The target is the UPF0342 protein SSU05_1260 from Streptococcus suis. The site considered here is mostly helical, with a short loop, and the binder is a nanobody (VHH). All structures and binding effects described below are computed; none has been measured.

Target sequence: MSTNIYDIANELERAIRNLPEYKAVEAVKVSVEGNSEAKEILESYISFQKEIQSKLQAGEIPTEADQKKMLDFNKKVQGNPLLTEYFSKQQQLGTYVADLERIIFKPLNELL

Starting nanobody: QVQLVESGGGVVQPGRSLRLSCAASGFTYGSIFDGWYRQAPGKQRELVASIIESGGTTYYADSVKGRFTISRDNSKNTMYLQMNSLKPEDTAVYYCAKLVMPNGGQIVWVWGQGTQVTVSS

Computed backbone of the complex, before any changes:
């Protein structure tokens, strides 16, 4: 019997795309992209997230200015109903994905 | 829905030790930065010690190097700050903080409520 781990991974990818949580994010993302104010805030926030991730990967400590920017974005998100919904749906999907990651990494963690 | 709870603060004489604890609840993993901050009256909040998840790199402010030690116990989801040889200038409210980056989600900067440390003769 030939088991192809990549075929299993592709099946998982398809299953993720069919999750109600995934479809909810897709739907609200369309609404965000159709609203220029929400779209602009989201694009700026994603760019900021990538900046922070890159700094930490380089060993840089988050600054007070980084913390203030996070607070400013939180205020912008809270003031925008589409973005509030978008991040709420992203959090629900993210919880599901985190559970999957824990399952996938369990055998690897056992070899440490 | 991440919550952080500090404990272990108090009033101590100079030269004594305290151990602060920061218990985390409401998440499984995804912390990319763990830190202890402090804020003395009339001063800006400052980073005292930190751990960056990638590579396990630790940082200590110059004013606490050799006296303070940051550590964590992943089995208890708890971070610690061992503070030895305490000085009056260590008097401050101490906060634990975590930066959590869930996949696909919003970056979450989480703070505890703070615990008072007072060092006086």

Residues are numbered sequentially along each chain, without an antibody numbering scheme. All mutations are in the binder, and each variant is built on and compared with the running best, initially the starting nanobody.

## Variant 1: G104T

G104T ranks worse than the starting design and is discarded. This CDR3 glycine only grazes target Q90, yet with threonine the binder cannot be placed reliably. The loop may need glycine's small size or backbone freedom here.

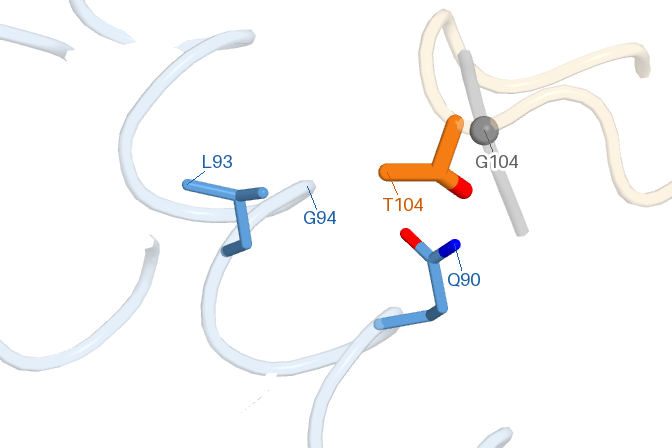
G104T beside target Q90, L93 and G94, with the old side chain in gray, the new one in orange and target residues in blue. Dashes in these pictures mark polar contacts in a single prediction; only those that persist from model to model count as bonds in the text.

## Variant 2: Y29A/F33W/G105Q

Y29A/F33W/G105Q underperforms in silico and is dropped. In the starting CDR1, Y29 rests on target A98 and F33 meets target L56, I61 and P62, while the backbone of CDR3 G105 hydrogen-bonds to target Q49. The variant has no dependable binding geometry. Tryptophan may crowd the hydrophobic patch, but the mutations cannot be judged separately.

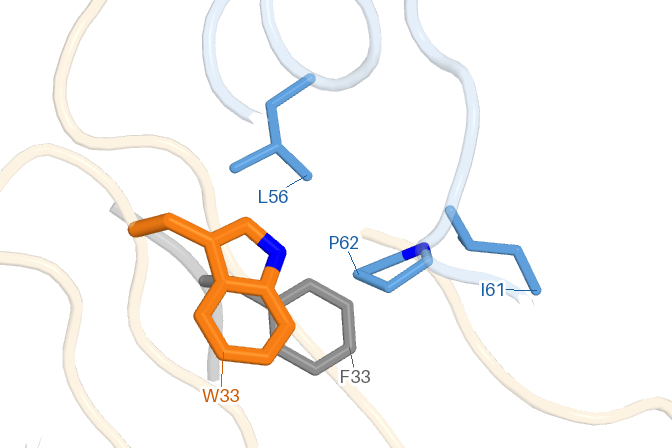
F33W with target L56, I61 and P62.

## Variant 3: I52H

With I52H, predicted affinity falls sharply, so isoleucine stays. This CDR2 residue lies against G59 in the target loop, and its replacement leaves the complex uncertain. A polar ring probably fits this surface less well than an aliphatic side chain.

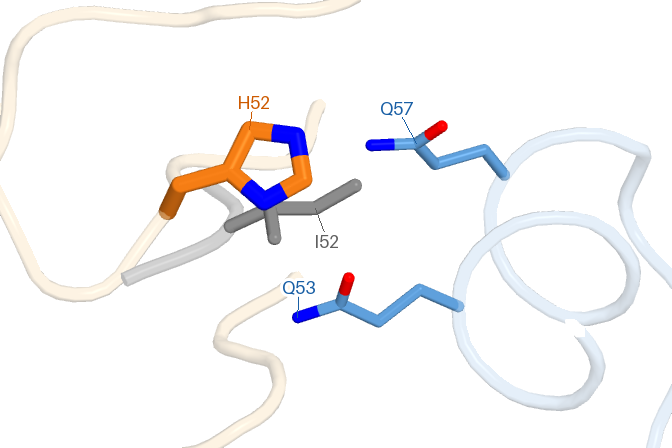
I52H near target Q53 and Q57, with the old binder superimposed on the new pose.

## Variant 4: T28N/Y29A/N103P

T28N/Y29A/N103P ranks slightly better and becomes the running best. Binder position 28 makes no lasting contact in either form, and alanine at 29 gives up most of tyrosine's contact with target A98. In CDR3, P103 brushes target Q90 and G94, where asparagine had no consistent partner. Proline may steady the loop, although its contribution is not isolated.

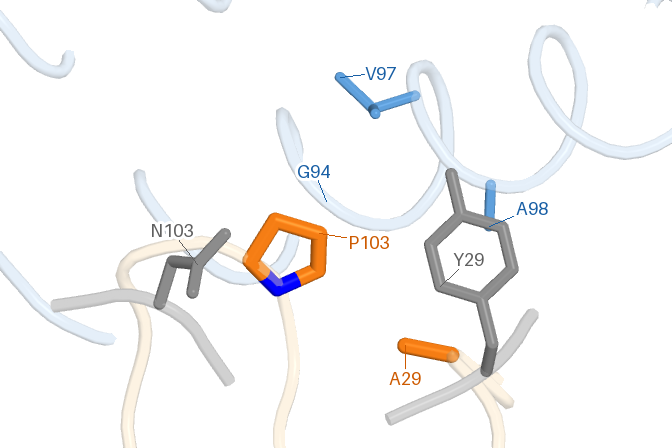
Y29A and N103P near target G94, V97 and A98, with the old binder superimposed on the new pose.

## Variant 5: I32L

Predicted affinity increases with I32L, which is carried forward. Both isomers sit against target L56 from CDR1, but elsewhere binder P102 now meets target Q91 and binder P103 settles onto target G94. Moving the side chain's branch point may let the nanobody seat itself more closely.

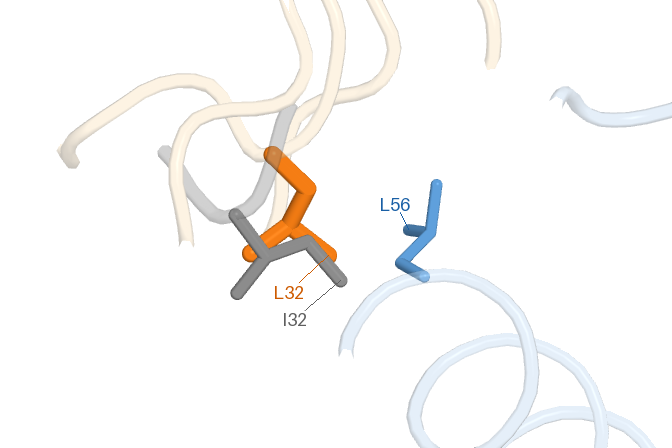
I32L against target L56.

## Variant 6: G105N

G105N ranks worse and is not kept. The backbone hydrogen bond to target Q49 survives, and binder F27 and L99 gain contacts with target A98 and P62, respectively. However, CDR3 residues M101, P102 and Q106 lose their respective contacts with target Q53, Q91 and Y45, suggesting that asparagine disturbs the fit of the surrounding loop.

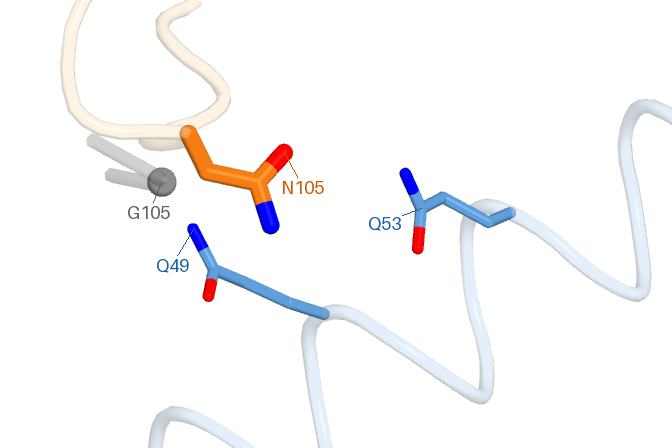
G105N with target Q49 and Q53.

## Variant 7: F27T/M101Y/G104H

F27T/M101Y/G104H underperforms by a wide margin in silico and is discarded. Beforehand, binder F27 has no stable contact, M101 lies against target Q53, and G104 skims target Q90 and G94. Afterwards no trustworthy complex emerges. As in variant 1, replacing G104 accompanies an uncertain pose, though either other mutation could contribute.

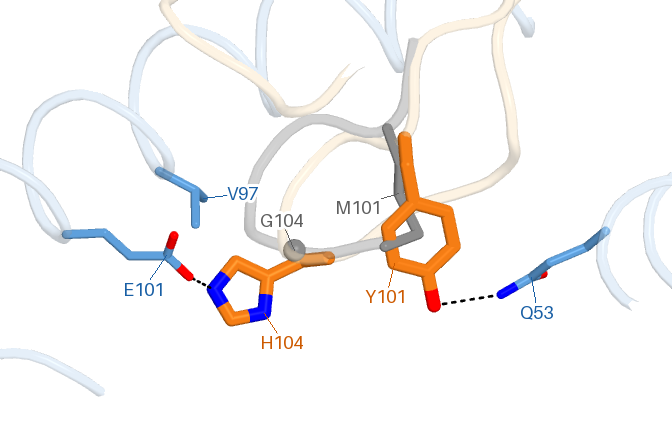
G104H and M101Y near target Q53, V97 and E101, with the old binder superimposed on the new pose.

## Variant 8: I52V/S54L/Y59I

Predicted affinity decreases with I52V/S54L/Y59I, leaving the running best in place. Within CDR2, I52 covers target L56 and G59, whereas the shorter valine only just reaches L56. Leucine at 54 makes merely glancing contact with target Q57, and isoleucine at 59 preserves tyrosine's contact with target I61. Binder Q1 and W109 gain hydrogen bonds, but binder P102 and I107 lose contact with target Q91 and Q49. The thinner packing plausibly outweighs the polar gains.

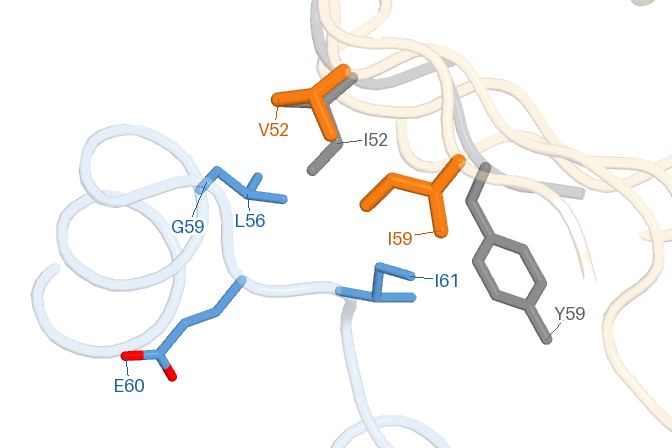
I52V and Y59I with target L56, G59, E60 and I61.

## Variant 9: S54V

S54V ranks worse and is set aside. Valine rests firmly against target Q57, where serine only skirted L56 and Q57. Yet binder framework residue L47 loses target I61, and binder P102 loses target Q91. In this background, the local gain seems to come at the expense of the wider fit.

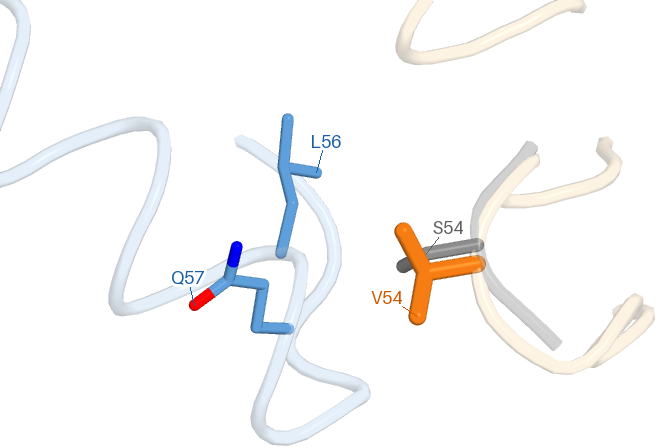
S54V beside target L56 and Q57.

## Variant 10: F27S/F33L/G105A

Predicted affinity falls with F27S/F33L/G105A, and none of these mutations is retained. Binder position 27 remains unengaged, and A105 keeps the backbone hydrogen bond to target Q49. Leucine at 33, however, scarcely reaches the target patch of L56, I61 and P62 that phenylalanine covered, and binder L47, P102 and P103 also lose contacts. Removing the broad aromatic face is a likely cause, though it is not tested alone.

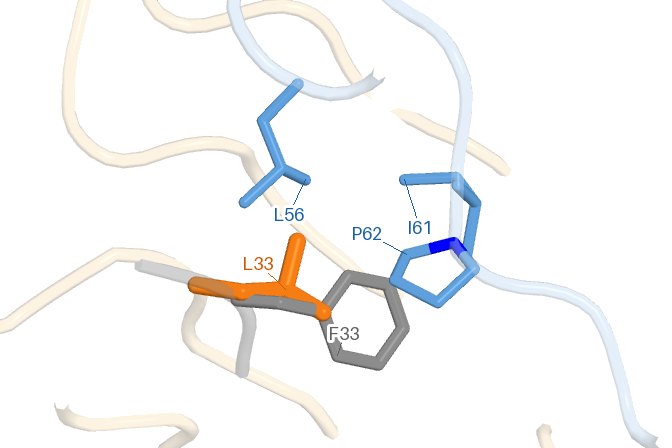
F33L with target L56, I61 and P62.

## Variant 11: T57R/M101L/Q106L

T57R/M101L/Q106L outperforms the running best in silico and replaces it. In CDR2, where threonine had no steady partner, R57 hydrogen-bonds to the backbone of target A58 and lies along G59. In CDR3, position 101 switches from target Q53 to Q49. L106 gives up glutamine's hydrogen bond to target N74, keeps target Y45 and F87, and adds V77.

Leucine plausibly suits this nonpolar cluster, while arginine has the length to reach the target loop. The credit cannot be divided, but the combination prevails despite contacts lost by binder P102, I107 and W109.

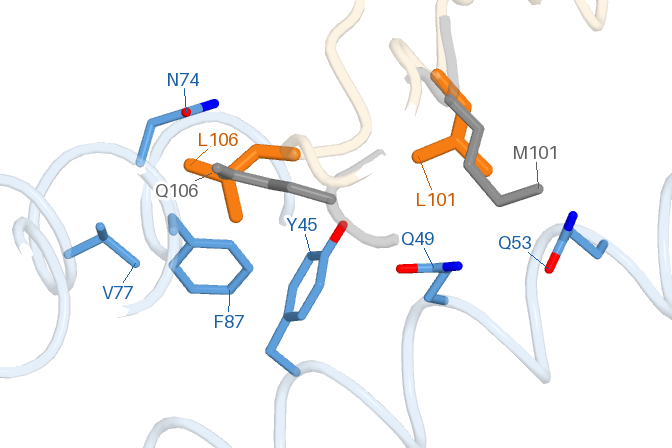
Q106L and M101L with target Y45, Q49, Q53, N74, V77 and F87.

## Variant 12: G30I/G105Q/W109F

G30I/G105Q/W109F ranks about level with the running best and is not adopted. Binder position 30 has no consistent contact before or after. Q105 reaches target Q91, where glycine lightly touched target Y45 and F87, and F109 retains tryptophan's contacts with target P62 and Q67. Binder I52, S54 and L99 also gain contacts, so added contact need not raise predicted affinity.

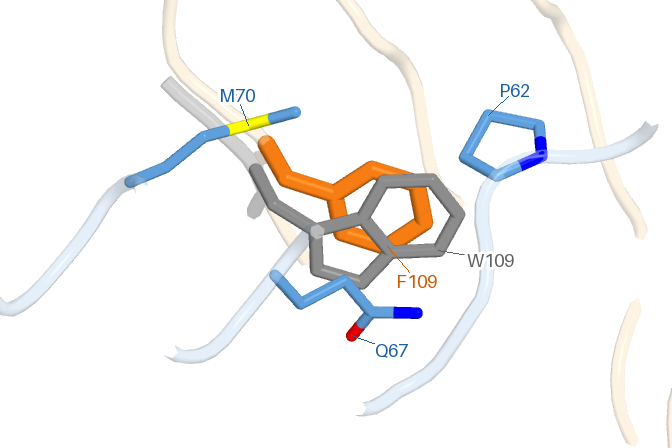
W109F with target P62, Q67 and M70.

## Variant 13: V108N

V108N leaves predicted affinity essentially unchanged, and valine stays. Either side chain at this CDR3 position makes only marginal contact with target M70 and N74, which may explain the tolerance. Elsewhere, gains such as a hydrogen bond from binder Y37 to target Q67 accompany the loss of the bond from binder R57 to target A58.

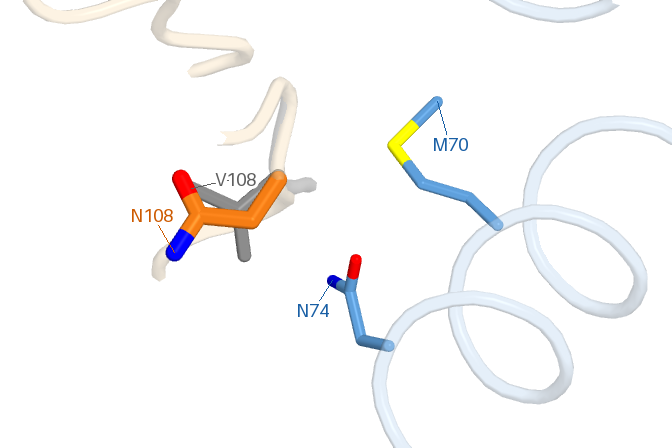
V108N near target M70 and N74.

## Variant 14: W109F

On its own, W109F ranks slightly better and joins the running best. The smaller ring still meets target P62 and Q67, while binder L99 gains target L56 and framework W111 hydrogen-bonds to target Q67. Phenylalanine may leave its neighbours more room to settle. The accompanying mutations in variant 12 perhaps masked this small benefit.

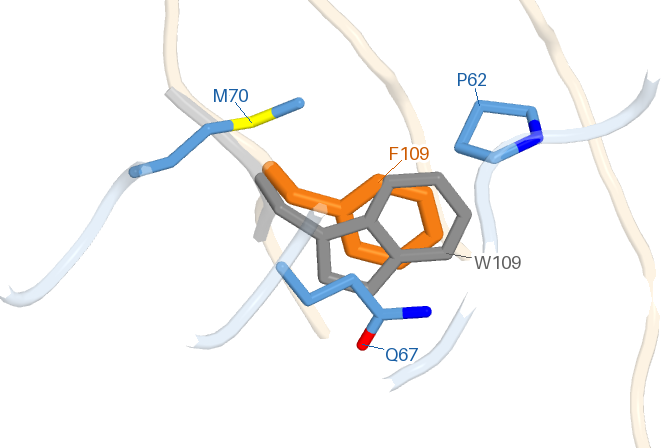
W109F beside target P62, Q67 and M70.

## Variant 15: I52H/L101S/L106N

Predicted affinity falls steeply with I52H/L101S/L106N, which is rejected. H52 trades target L56 and G59 for contact and a hydrogen bond with Q57. S101 leaves target Q49 to hydrogen-bond with Y45, and N106 abandons target Y45, V77 and F87 for contact with N74 and a hydrogen bond to Q78.

The whole pose shifts: binder L32 moves from target L56 to Q49 and Q53, and binder F33 loses target I61. Hydrogen bonds, which must compete with water, apparently cannot replace the hydrophobic contacts removed here.

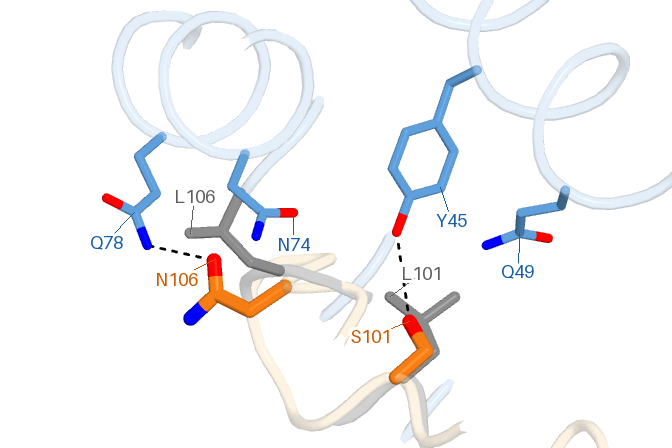
L106N and L101S near target Y45, Q49, N74 and Q78, with the old binder superimposed on the new pose.

## Variant 16: S54V

With S54V, predicted affinity rises slightly, and the mutation is kept. Serine only grazed target Q57, whereas valine sits against both L56 and Q57. The same mutation ranks worse in variant 9, but this time no contacts are lost elsewhere. The intervening CDR2 and CDR3 mutations may position the binder to accommodate it.

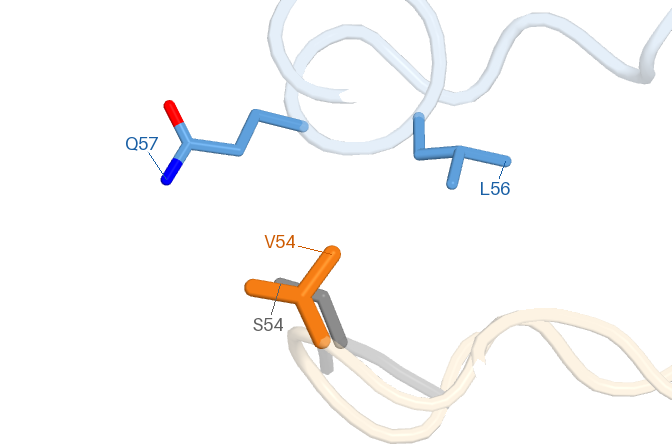
S54V against target L56 and Q57.

## The resulting design

Variant 16 is the best design overall. It carries T28N/Y29A/I32L/S54V/T57R/M101L/N103P/Q106L/W109F, ranks far better than the starting nanobody and has a confidently predicted interface.

Final sequence: QVQLVESGGGVVQPGRSLRLSCAASGFNAGSLFDGWYRQAPGKQRELVASIIEVGGRTYYADSVKGRFTISRDNSKNTMYLQMNSLKPEDTAVYYCAKLVLPPGGLIVFVWGQGTQVTVSS

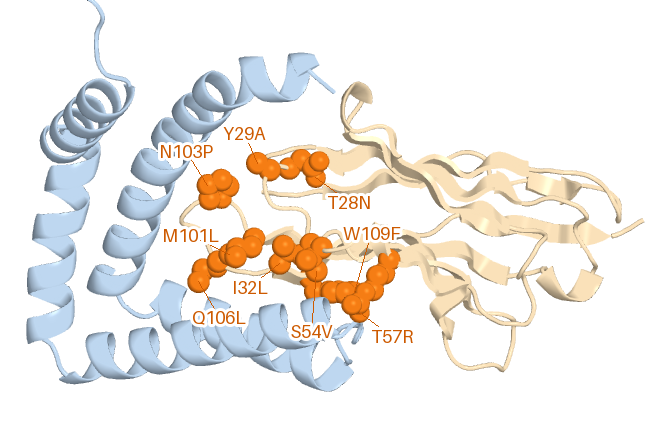
The final complex, with the target in pale blue, the binder in pale orange and side chains that differ from the start as orange spheres.

## What the predictions favor

The predictions favor hydrophobic coverage of two target regions. Around target L56 and the G59–P62 loop, they favor leucine at binder position 32, phenylalanine at 33 and isoleucine at 52, supported by L47 and L99. Binder R57 supplies a long hydrogen-bond donor to that loop's backbone. Phenylalanine is slightly preferred to tryptophan at 109, with binder W111 bonding to target Q67, and valine at 54 helps only in the later background.

Around target Y45, M70, V77 and F87, the favored design presents the aliphatic CDR3 residues L106 and I107, the latter also bonding to target Y45 through its backbone. Binder L101 and P103 extend the interface to target Q49 and G94. The preferences at binder positions 57, 101, 103 and 106 rest on combined mutations.

The predictions argue against histidine at binder position 52, replacing G104, and asparagine at 105. Less directly, they disfavor resizing F33, shortening I52, or exchanging the leucines at 101 and 106 for small polar residues, even when these form new hydrogen bonds.